Engineer: This site on an Rrf2 family transcriptional regulator from Ktedonobacterales is largely helical, with small nonpolar patches among charged side chains. How can a nanobody cover the patches while accommodating the charges?

Target: MDSHLLANTGWFRIAVQSLVLLAETDGLCKSATIAQELKAHATFLRRVMVSLVQAQIVEAREGRDGGYRLARPPESITLADVYRATRGVCQVEGSASRDISSNARVQQAFSEITCEIEHSFLALLERYTIASLMEKTPNPLNMN

Starting nanobody: EVQLVESGGGLVQAGGSLRLSCVASGITIGGFSVAWYRQPPGNERDWVATINATGTFYADSVKGRFTVSRDNAKNTLYLQMNSLEPEDTATYYCWDFYSQIWGQGTLVTVSS

Folding the sequences together gives this model.
């Protein structure tokens, strides 16, 4: 059941929402609880959490009393860090459709442009943190 | 191809200072979060400090004693460690959030 050829935007959005929830929670939070709060498919959320653990953004603890928590303060976690954790590096689209020189040149140019766009997007995301998102959500009913 | 190399560790007396370096090759470390972690003997790796576009951040146990910085021209991350305590004894690693790689580590031993 590998359906995670889904849009990277979905992974990023769920990752960000999960981290805000963890930042608002004292102690450990189980993946089932996070999935319920975000109304996300449990398998999908679990894969997102694995990526965040691998990226050193989240700590996992095993066992009956286990769960997840932030590995670092929310003010130290940029949205660029989260985006990178939920996607691979900028890909050089290479080689799948081979036409002679003209298609190869177009594919190369398109890959260079899309990488430039992605780097620009990441540069904007570097300016925002999980904490800054919490500041932009002024509804006190979301916070207890 | 992509490599992070830590250096500057050694044996130091409590109260002393060390400066660690992490030199990157094959990547540029100035655009994303980079961090120091440490692994005390027989324990798991713990976060120490992060530098990113928004500032510098420290674990509570090292605030006021450690300073993280970077020199983009030298593609190097630094950790200045002052007022060292025996509890700071660990292998120190750098971590690059973009490439998601660890360095090889440099050992710091603080004797009482």
């Amino acid at each position: 059941m590998d359906s995670h050829l889904l849009a990277n935007t979905g992974w990023f959005r769920i990752a960000v929402q999960s981290l805000v929830l963890l930042a608002e929670t004292d102690g450990l939070c189980k993946s089932a609880t996070i999935a319920q709060e975000l109304k996300a498919h449990a398998t999908f959320l679990r894969r997102v959490m694995v990526s965040l653990v691998q990226a050193q953004i989240v700590e996992a603890r095993e066992g009956r009393d286990g769960g997840y928590r932030l590995a670092r303060p929310p003010e130290s976690i940029t949205l660029a860090d989260v985006y990178r954790a939920t996607r691979g590096v900028c890909q050089v689209e290479g080689s799948a459709s081979r036409d002679i020189s003209s298609n190869a040149r177009v594919q190369q140019a398109f890959s260079e442009i899309t990488c430039e766009i992605e780097h620009s997007f990441l540069a904007l995301l570097e300016r925002y943190t999980i904490a800054s998102l919490m500041e932009k959500t002024p509804n006190p009913l979301n916070m207890n | 191809e992509v490599q992070l190399v830590e250096s500057g560790g050694g044996l130091v007396q409590a109260g002393g200072s060390l400066r660690l370096s992490c030199v990157a090759s094959g990547i540029t470390i100035g655009g994303f979060s980079v961090a120091w972690y440490r692994q005390p003997p027989g324990n798991e790796r713990d976060w120490v400090a992060t530098i990113n576009a928004t500032g510098t951040f420290y674990a509570d146990s090292v605030k006021g004693r450690f300073t993280v910085s970077r020199d983009n021209a030298k593609n190097t991350l630094y950790l200045q460690m002052n007022s060292l305590e025996p509890e700071d004894t660990a292998t120190y690693y750098c971590w690059d959030f973009y490439s998601q790689i660890w360095g090889q580590g440099t050992l710091v031993t603080v004797s009482s």

Analyst: All structures and binding outcomes here come from computation, not experiment. Mutations are always in the binder, and numbering is sequential along each chain.

Engineer: What does F97M do in CDR3?

Analyst: Phe97 rests against target Gln56, Arg72 and Asp81. The candidate is predicted to bind better and becomes the working design. Met97 meets target Ala55, Asp81, Arg84 and Ala85, suggesting that a flexible chain fits here more easily than a ring.

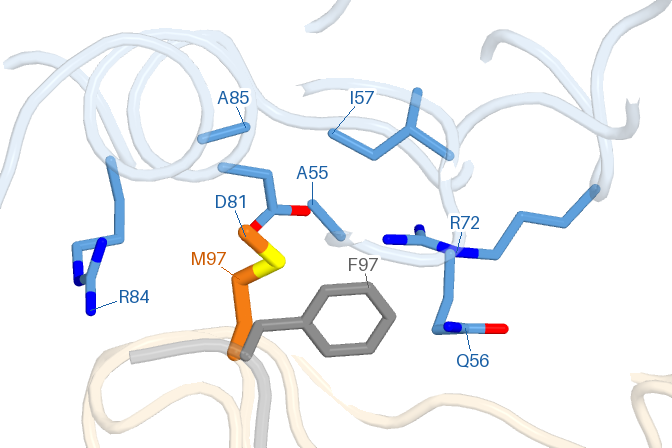
F97M near target Ala55, Asp81 and Arg84, with the old side chain gray, the new orange and target residues blue. These views use one predicted model apiece and draw its polar contacts as dashes; the text counts only contacts that most of the models share.

Engineer: And G31R with T54V?

Analyst: Gly31 in CDR1 grazes target Glu126, while Thr54 in CDR2 contacts target Arg127 and Thr129. The pair outperforms in silico and is kept. Arg31 lies against Glu126 and Val54 against Thr129. Charge complementarity may help, though this comparison cannot divide the credit.

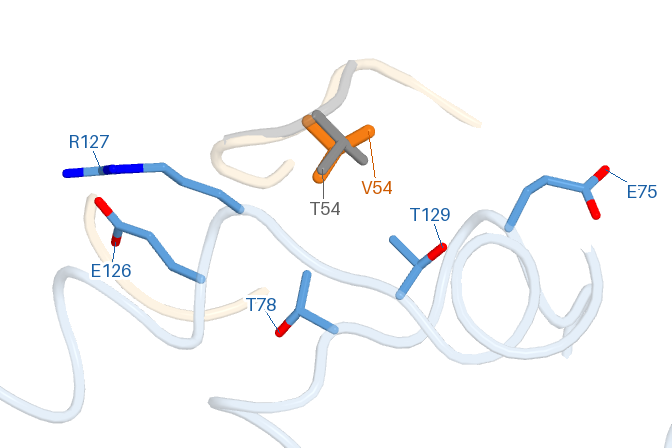
T54V near target Arg127 and Thr129.

Engineer: What about F32Y with F57L?

Analyst: Phe32 covers target Ala80 and Leu122, and Phe57 covers target Glu75 and Ser76. This candidate is predicted to bind far worse. Both replacements keep those partners, so the contacts leave the drop unexplained.

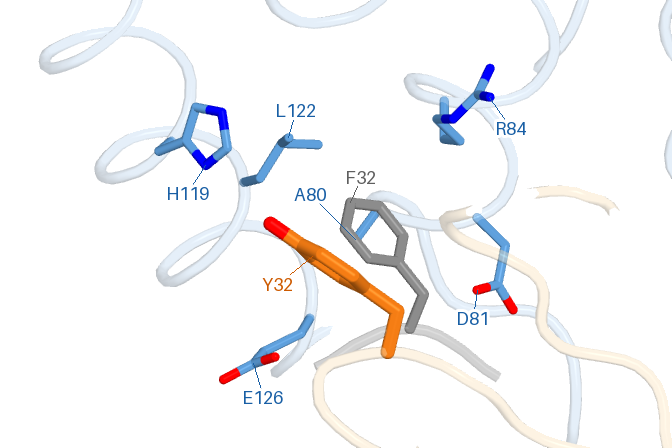
F32Y near target Ala80 and Leu122.

Engineer: How do T50I and M97G fare?

Analyst: Thr50 skims target Arg72 and Ser76, while Met97 sits among target Ala55, Asp81, Arg84 and Ala85. Predicted binding is about unchanged, so neither is adopted. Ile50 presses on Arg72, but Gly97 only brushes Arg84. A gain may offset a loss.

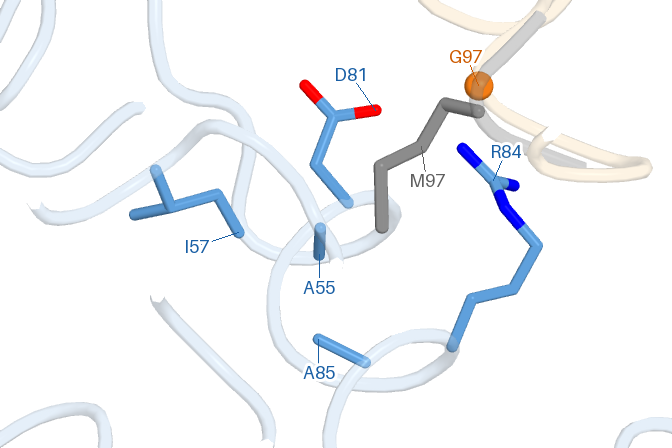
M97G near target Ala55, Arg84 and Ala85.

Engineer: And A53S with Y98H?

Analyst: Ala53 touches target Glu126. Tyr98 touches target Val89 and makes a backbone hydrogen bond to target Arg84. The pair underperforms badly in silico. Ser53 bonds to Glu126's backbone, while His98 keeps the Arg84 bond but loses Val89. Lost packing may outweigh the added bond.

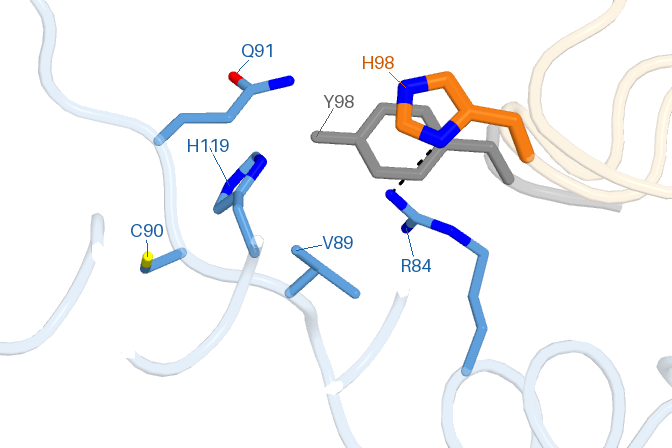
Y98H near target Arg84 and Val89.

Engineer: What does R31G do alone?

Analyst: Arg31 leans on target Glu126. Without it, the nanobody is predicted to bind much more weakly. Gly31 has no stable contact, the pose shifts, and binder Asn52 and Ala53 lose packing contacts. Arginine probably helps hold the orientation.

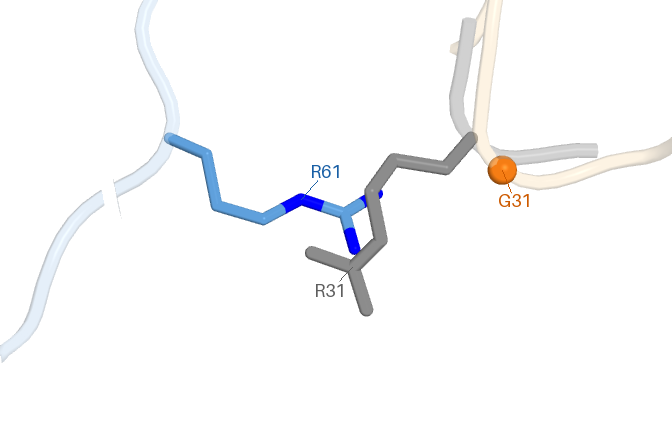
R31G with target Arg61, the old binder overlaid on the new pose.

Engineer: And F32G?

Analyst: Phe32 sits on target Ala80 and Leu122. The candidate is predicted to bind worse. Gly32 scarcely reaches target Arg84 and Glu126, and binder Ser33 and Tyr98 lose their backbone hydrogen bonds to the target. The ring seems to support neighboring contacts too.

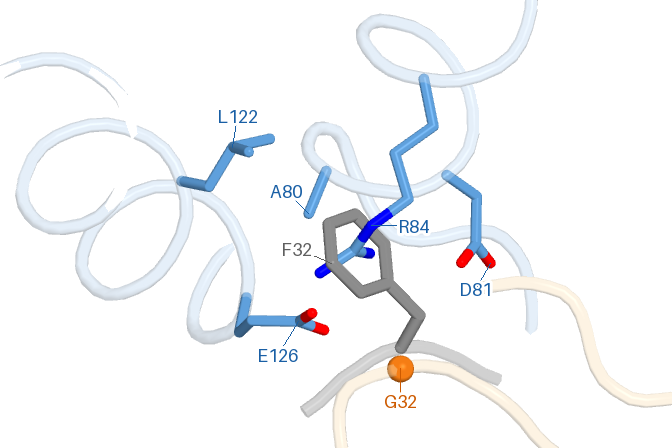
F32G near target Ala80 and Leu122.

Engineer: What happens with F32E and Y98N?

Analyst: Phe32 covers that same patch, while Tyr98 engages target Arg84 and Val89. This combination is predicted to bind far worse, and no reliable pose emerges. Losing two aromatic rings and bringing charge to a nonpolar patch could both contribute.

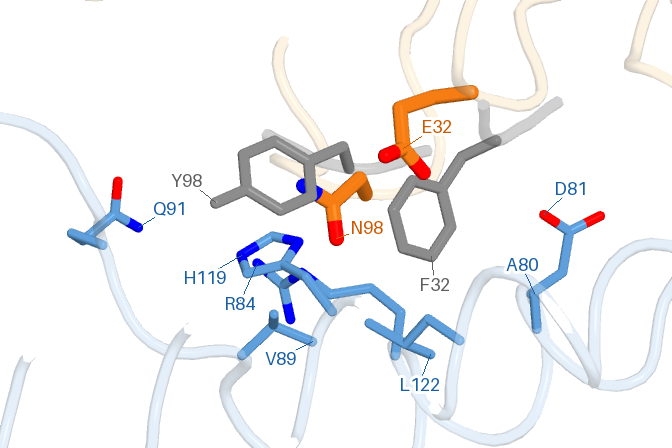
F32E and Y98N overlaid on the earlier pose, near target Ala80, Val89 and Leu122.

Engineer: How about V34M with T50I?

Analyst: Val34 has no consistent target contact, and Thr50 only skims target Arg72 and Ser76. Predicted to bind more tightly, this becomes the working design. Ile50 packs against both residues, while Met34 still has no steady partner. Binder Arg31 gains target Leu122 and binder Tyr98 bonds to target Gln91, though binder Trp47 leaves Arg72. Fuller packing at 50 plausibly helps, and Met34 may act indirectly.

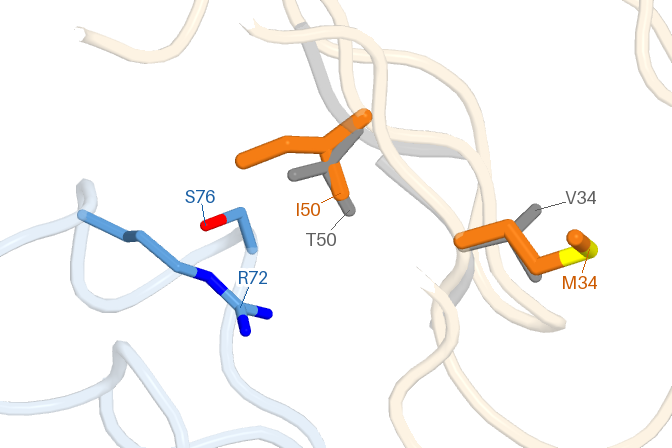
T50I and V34M with target Arg72 and Ser76.

Engineer: And Y98S with Q100K?

Analyst: Tyr98 engages target Arg84, Val89 and Gln91, and Gln100 touches target Ala55. In silico, the candidate underperforms by a wide margin. Both new residues hydrogen-bond to Arg84, but the other three partners are lost at these positions. Extra bonds apparently cannot replace that packing.

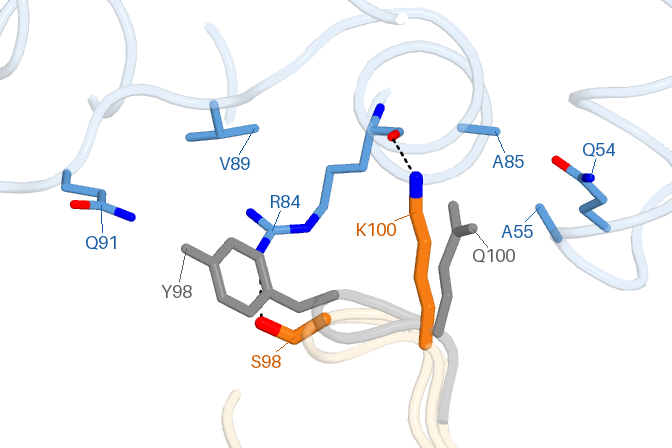
Y98S and Q100K near target Ala55, Arg84 and Gln91.

Engineer: What about T28D with I50T?

Analyst: Thr28 has no steady partner, whereas Ile50 contacts target Arg72 and Ser76. The pair is predicted to bind more weakly. Asp28 gains no contact, Thr50 hardly reaches either residue, and binder Arg31 loses its salt bridge to target Glu126. Looser packing is a likely cause, though the added charge may matter.

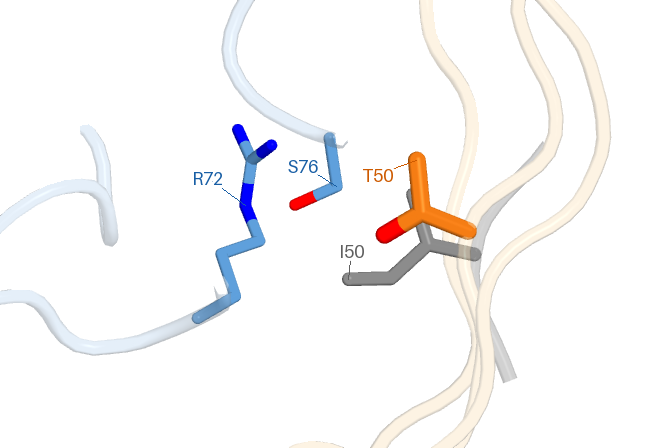
I50T near target Arg72 and Ser76.

Engineer: And S33R with F57Q?

Analyst: Ser33 hydrogen-bonds to target Arg72 and Asp81, while Phe57 lies on target Glu75 and Ser76. The candidate is predicted to bind much worse and cannot be placed with confidence. Arginine may crowd serine's space, and glutamine gives up a broad ring.

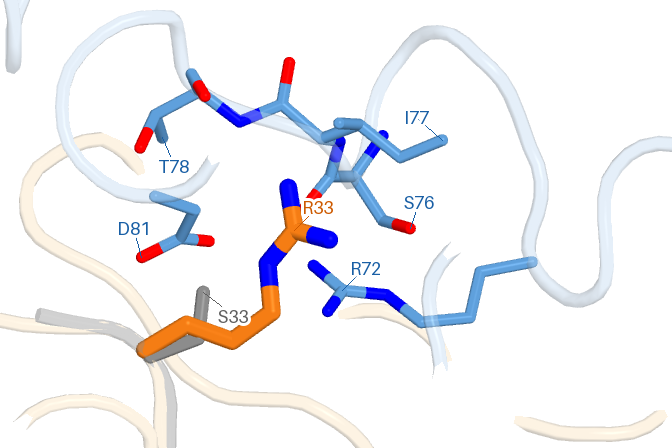
S33R overlaid on the earlier pose, near target Arg72 and Asp81.

Engineer: What do F32W and I50P do?

Analyst: Phe32 contacts target Ala80, Arg84 and Leu122, and Ile50 contacts target Arg72 and Ser76. Together the mutations underperform severely in silico. Trp32 retains only Leu122, while Pro50 keeps both partners. The larger ring may fit poorly, or proline may strain the backbone.

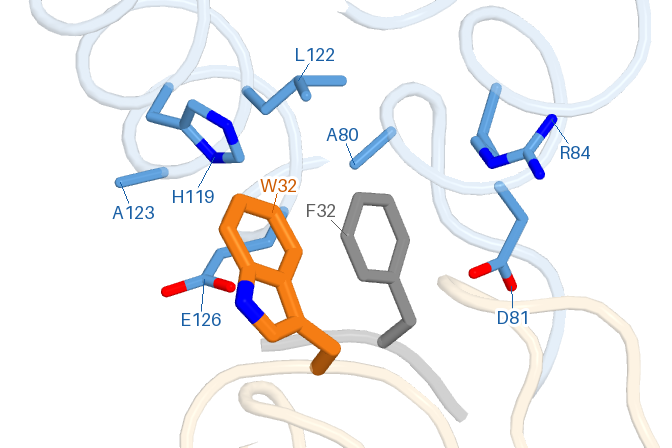
F32W near target Ala80, Arg84 and Leu122.

Engineer: And I50V with V54S?

Analyst: Ile50 spans target Arg72 and Ser76, and Val54 spans target Arg127 and Thr129. This candidate is predicted to bind far more weakly. Val50 keeps only Ser76, and Ser54 makes just glancing contacts. Reduced nonpolar surface may be responsible, along with repulsion as binder Asp46 nears target Glu59.

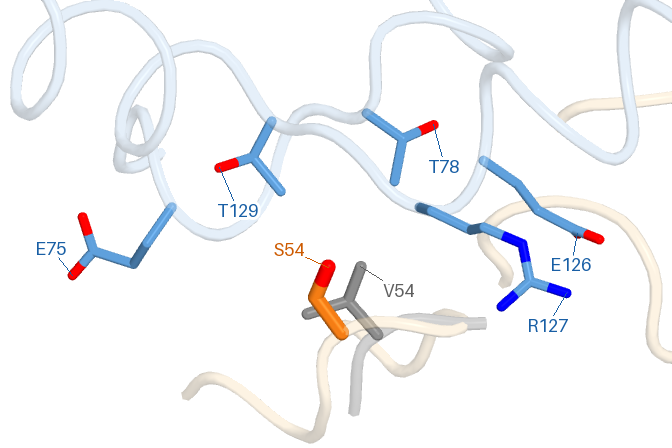
V54S near target Arg127 and Thr129.

Engineer: How about N52S with F57I?

Analyst: Asn52 bonds to the backbone of target Ser76 and touches target Thr78, while Phe57 covers target Glu75 and Ser76. The pair is predicted to bind far worse, with no dependable pose. Serine may be too short for that bond, and isoleucine a poor substitute for a flat ring.

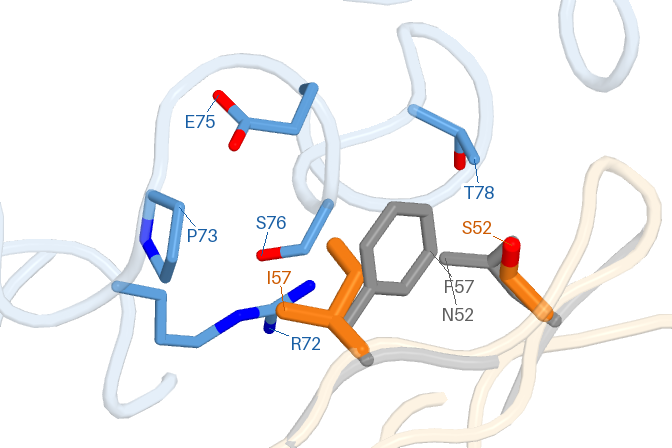
N52S and F57I overlaid on the earlier pose, near target Glu75, Ser76 and Thr78.

Engineer: And R31M with F32K?

Analyst: Arg31 engages target His119, Leu122 and Glu126, beside Phe32 on target Ala80, Arg84 and Leu122. The candidate greatly underperforms in silico. Both replacements merely brush Glu126, and binder Ser33 and Tyr98 lose backbone bonds. Removing the salt bridge and ring together probably loosens CDR1's hold.

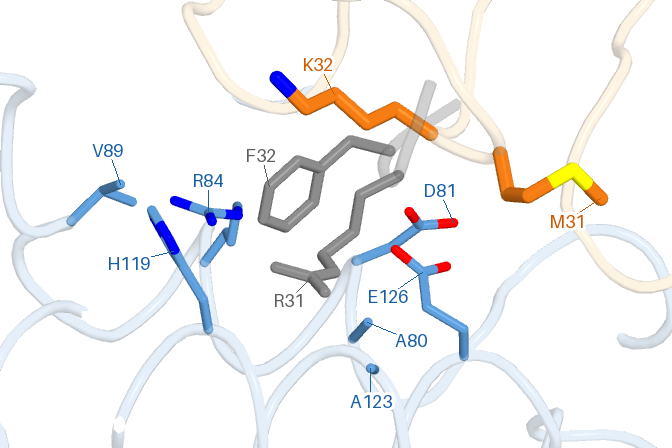
R31M and F32K near target Ala80, His119 and Glu126.

Engineer: What does I50L do?

Analyst: Ile50 rests on target Arg72 and Ser76. With leucine, the nanobody is predicted to bind much more weakly. Leu50 keeps only Arg72, and binder Gln100 loses target Ala55. Since the two side chains are isomers, the position of the branch appears to matter.

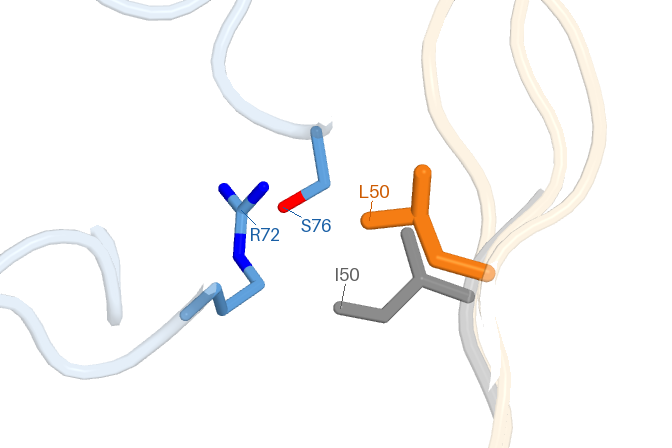
I50L near target Arg72 and Ser76.

Engineer: Which design is best overall?

Analyst: The working design with G31R, V34M, T50I, T54V and F97M is predicted to bind far better than the start, with a confidently modelled interface.

Its sequence: EVQLVESGGGLVQAGGSLRLSCVASGITIGRFSMAWYRQPPGNERDWVAIINAVGTFYADSVKGRFTVSRDNAKNTLYLQMNSLEPEDTATYYCWDMYSQIWGQGTLVTVSS

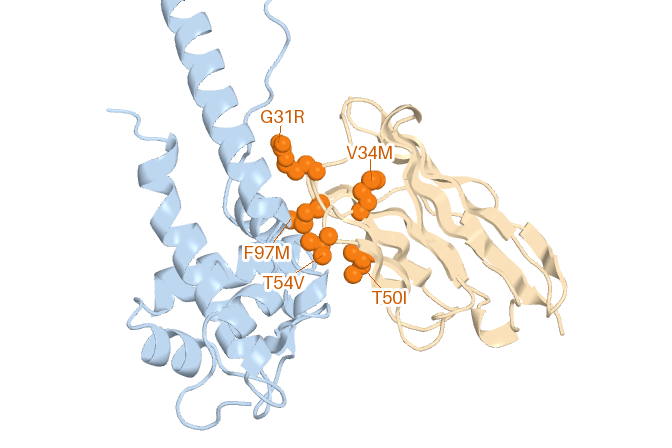
The final complex, with the target pale blue, the binder pale orange and side chains changed from the start as orange spheres.

Engineer: What does this target want from a binder?

Analyst: In CDR1, the predictions favor Arg31 for a salt bridge to target Glu126 and a hydrogen bond to target His119. They favor Phe32 over target Ala80 and Leu122, and small, polar Ser33 bonding to target Arg72 and Asp81.

In CDR2, they favor beta-branched Ile50 against target Arg72 and Ser76, with Asn52 bonding to the latter's backbone. Nonpolar Val54 and aromatic Phe57 add packing around target Thr129 and Glu75, respectively. In CDR3, flexible Met97 reaches target Ala55 and Ala85, while Tyr98 combines ring packing with hydrogen bonds to target Arg84 and Gln91.

Single mutations support the choices at binder positions 31, 32, 50 and 97, although glycine at 97 is tolerated alongside T50I. The other preferences, including Met34, rest on paired mutations and are less certain. The predictions argue against glycine at 31 or 32 and leucine at 50. More tentatively, they disfavor charge or extra bulk at 32, a long side chain at 33, and trading the packing at 54, 57 or 98 for polar groups.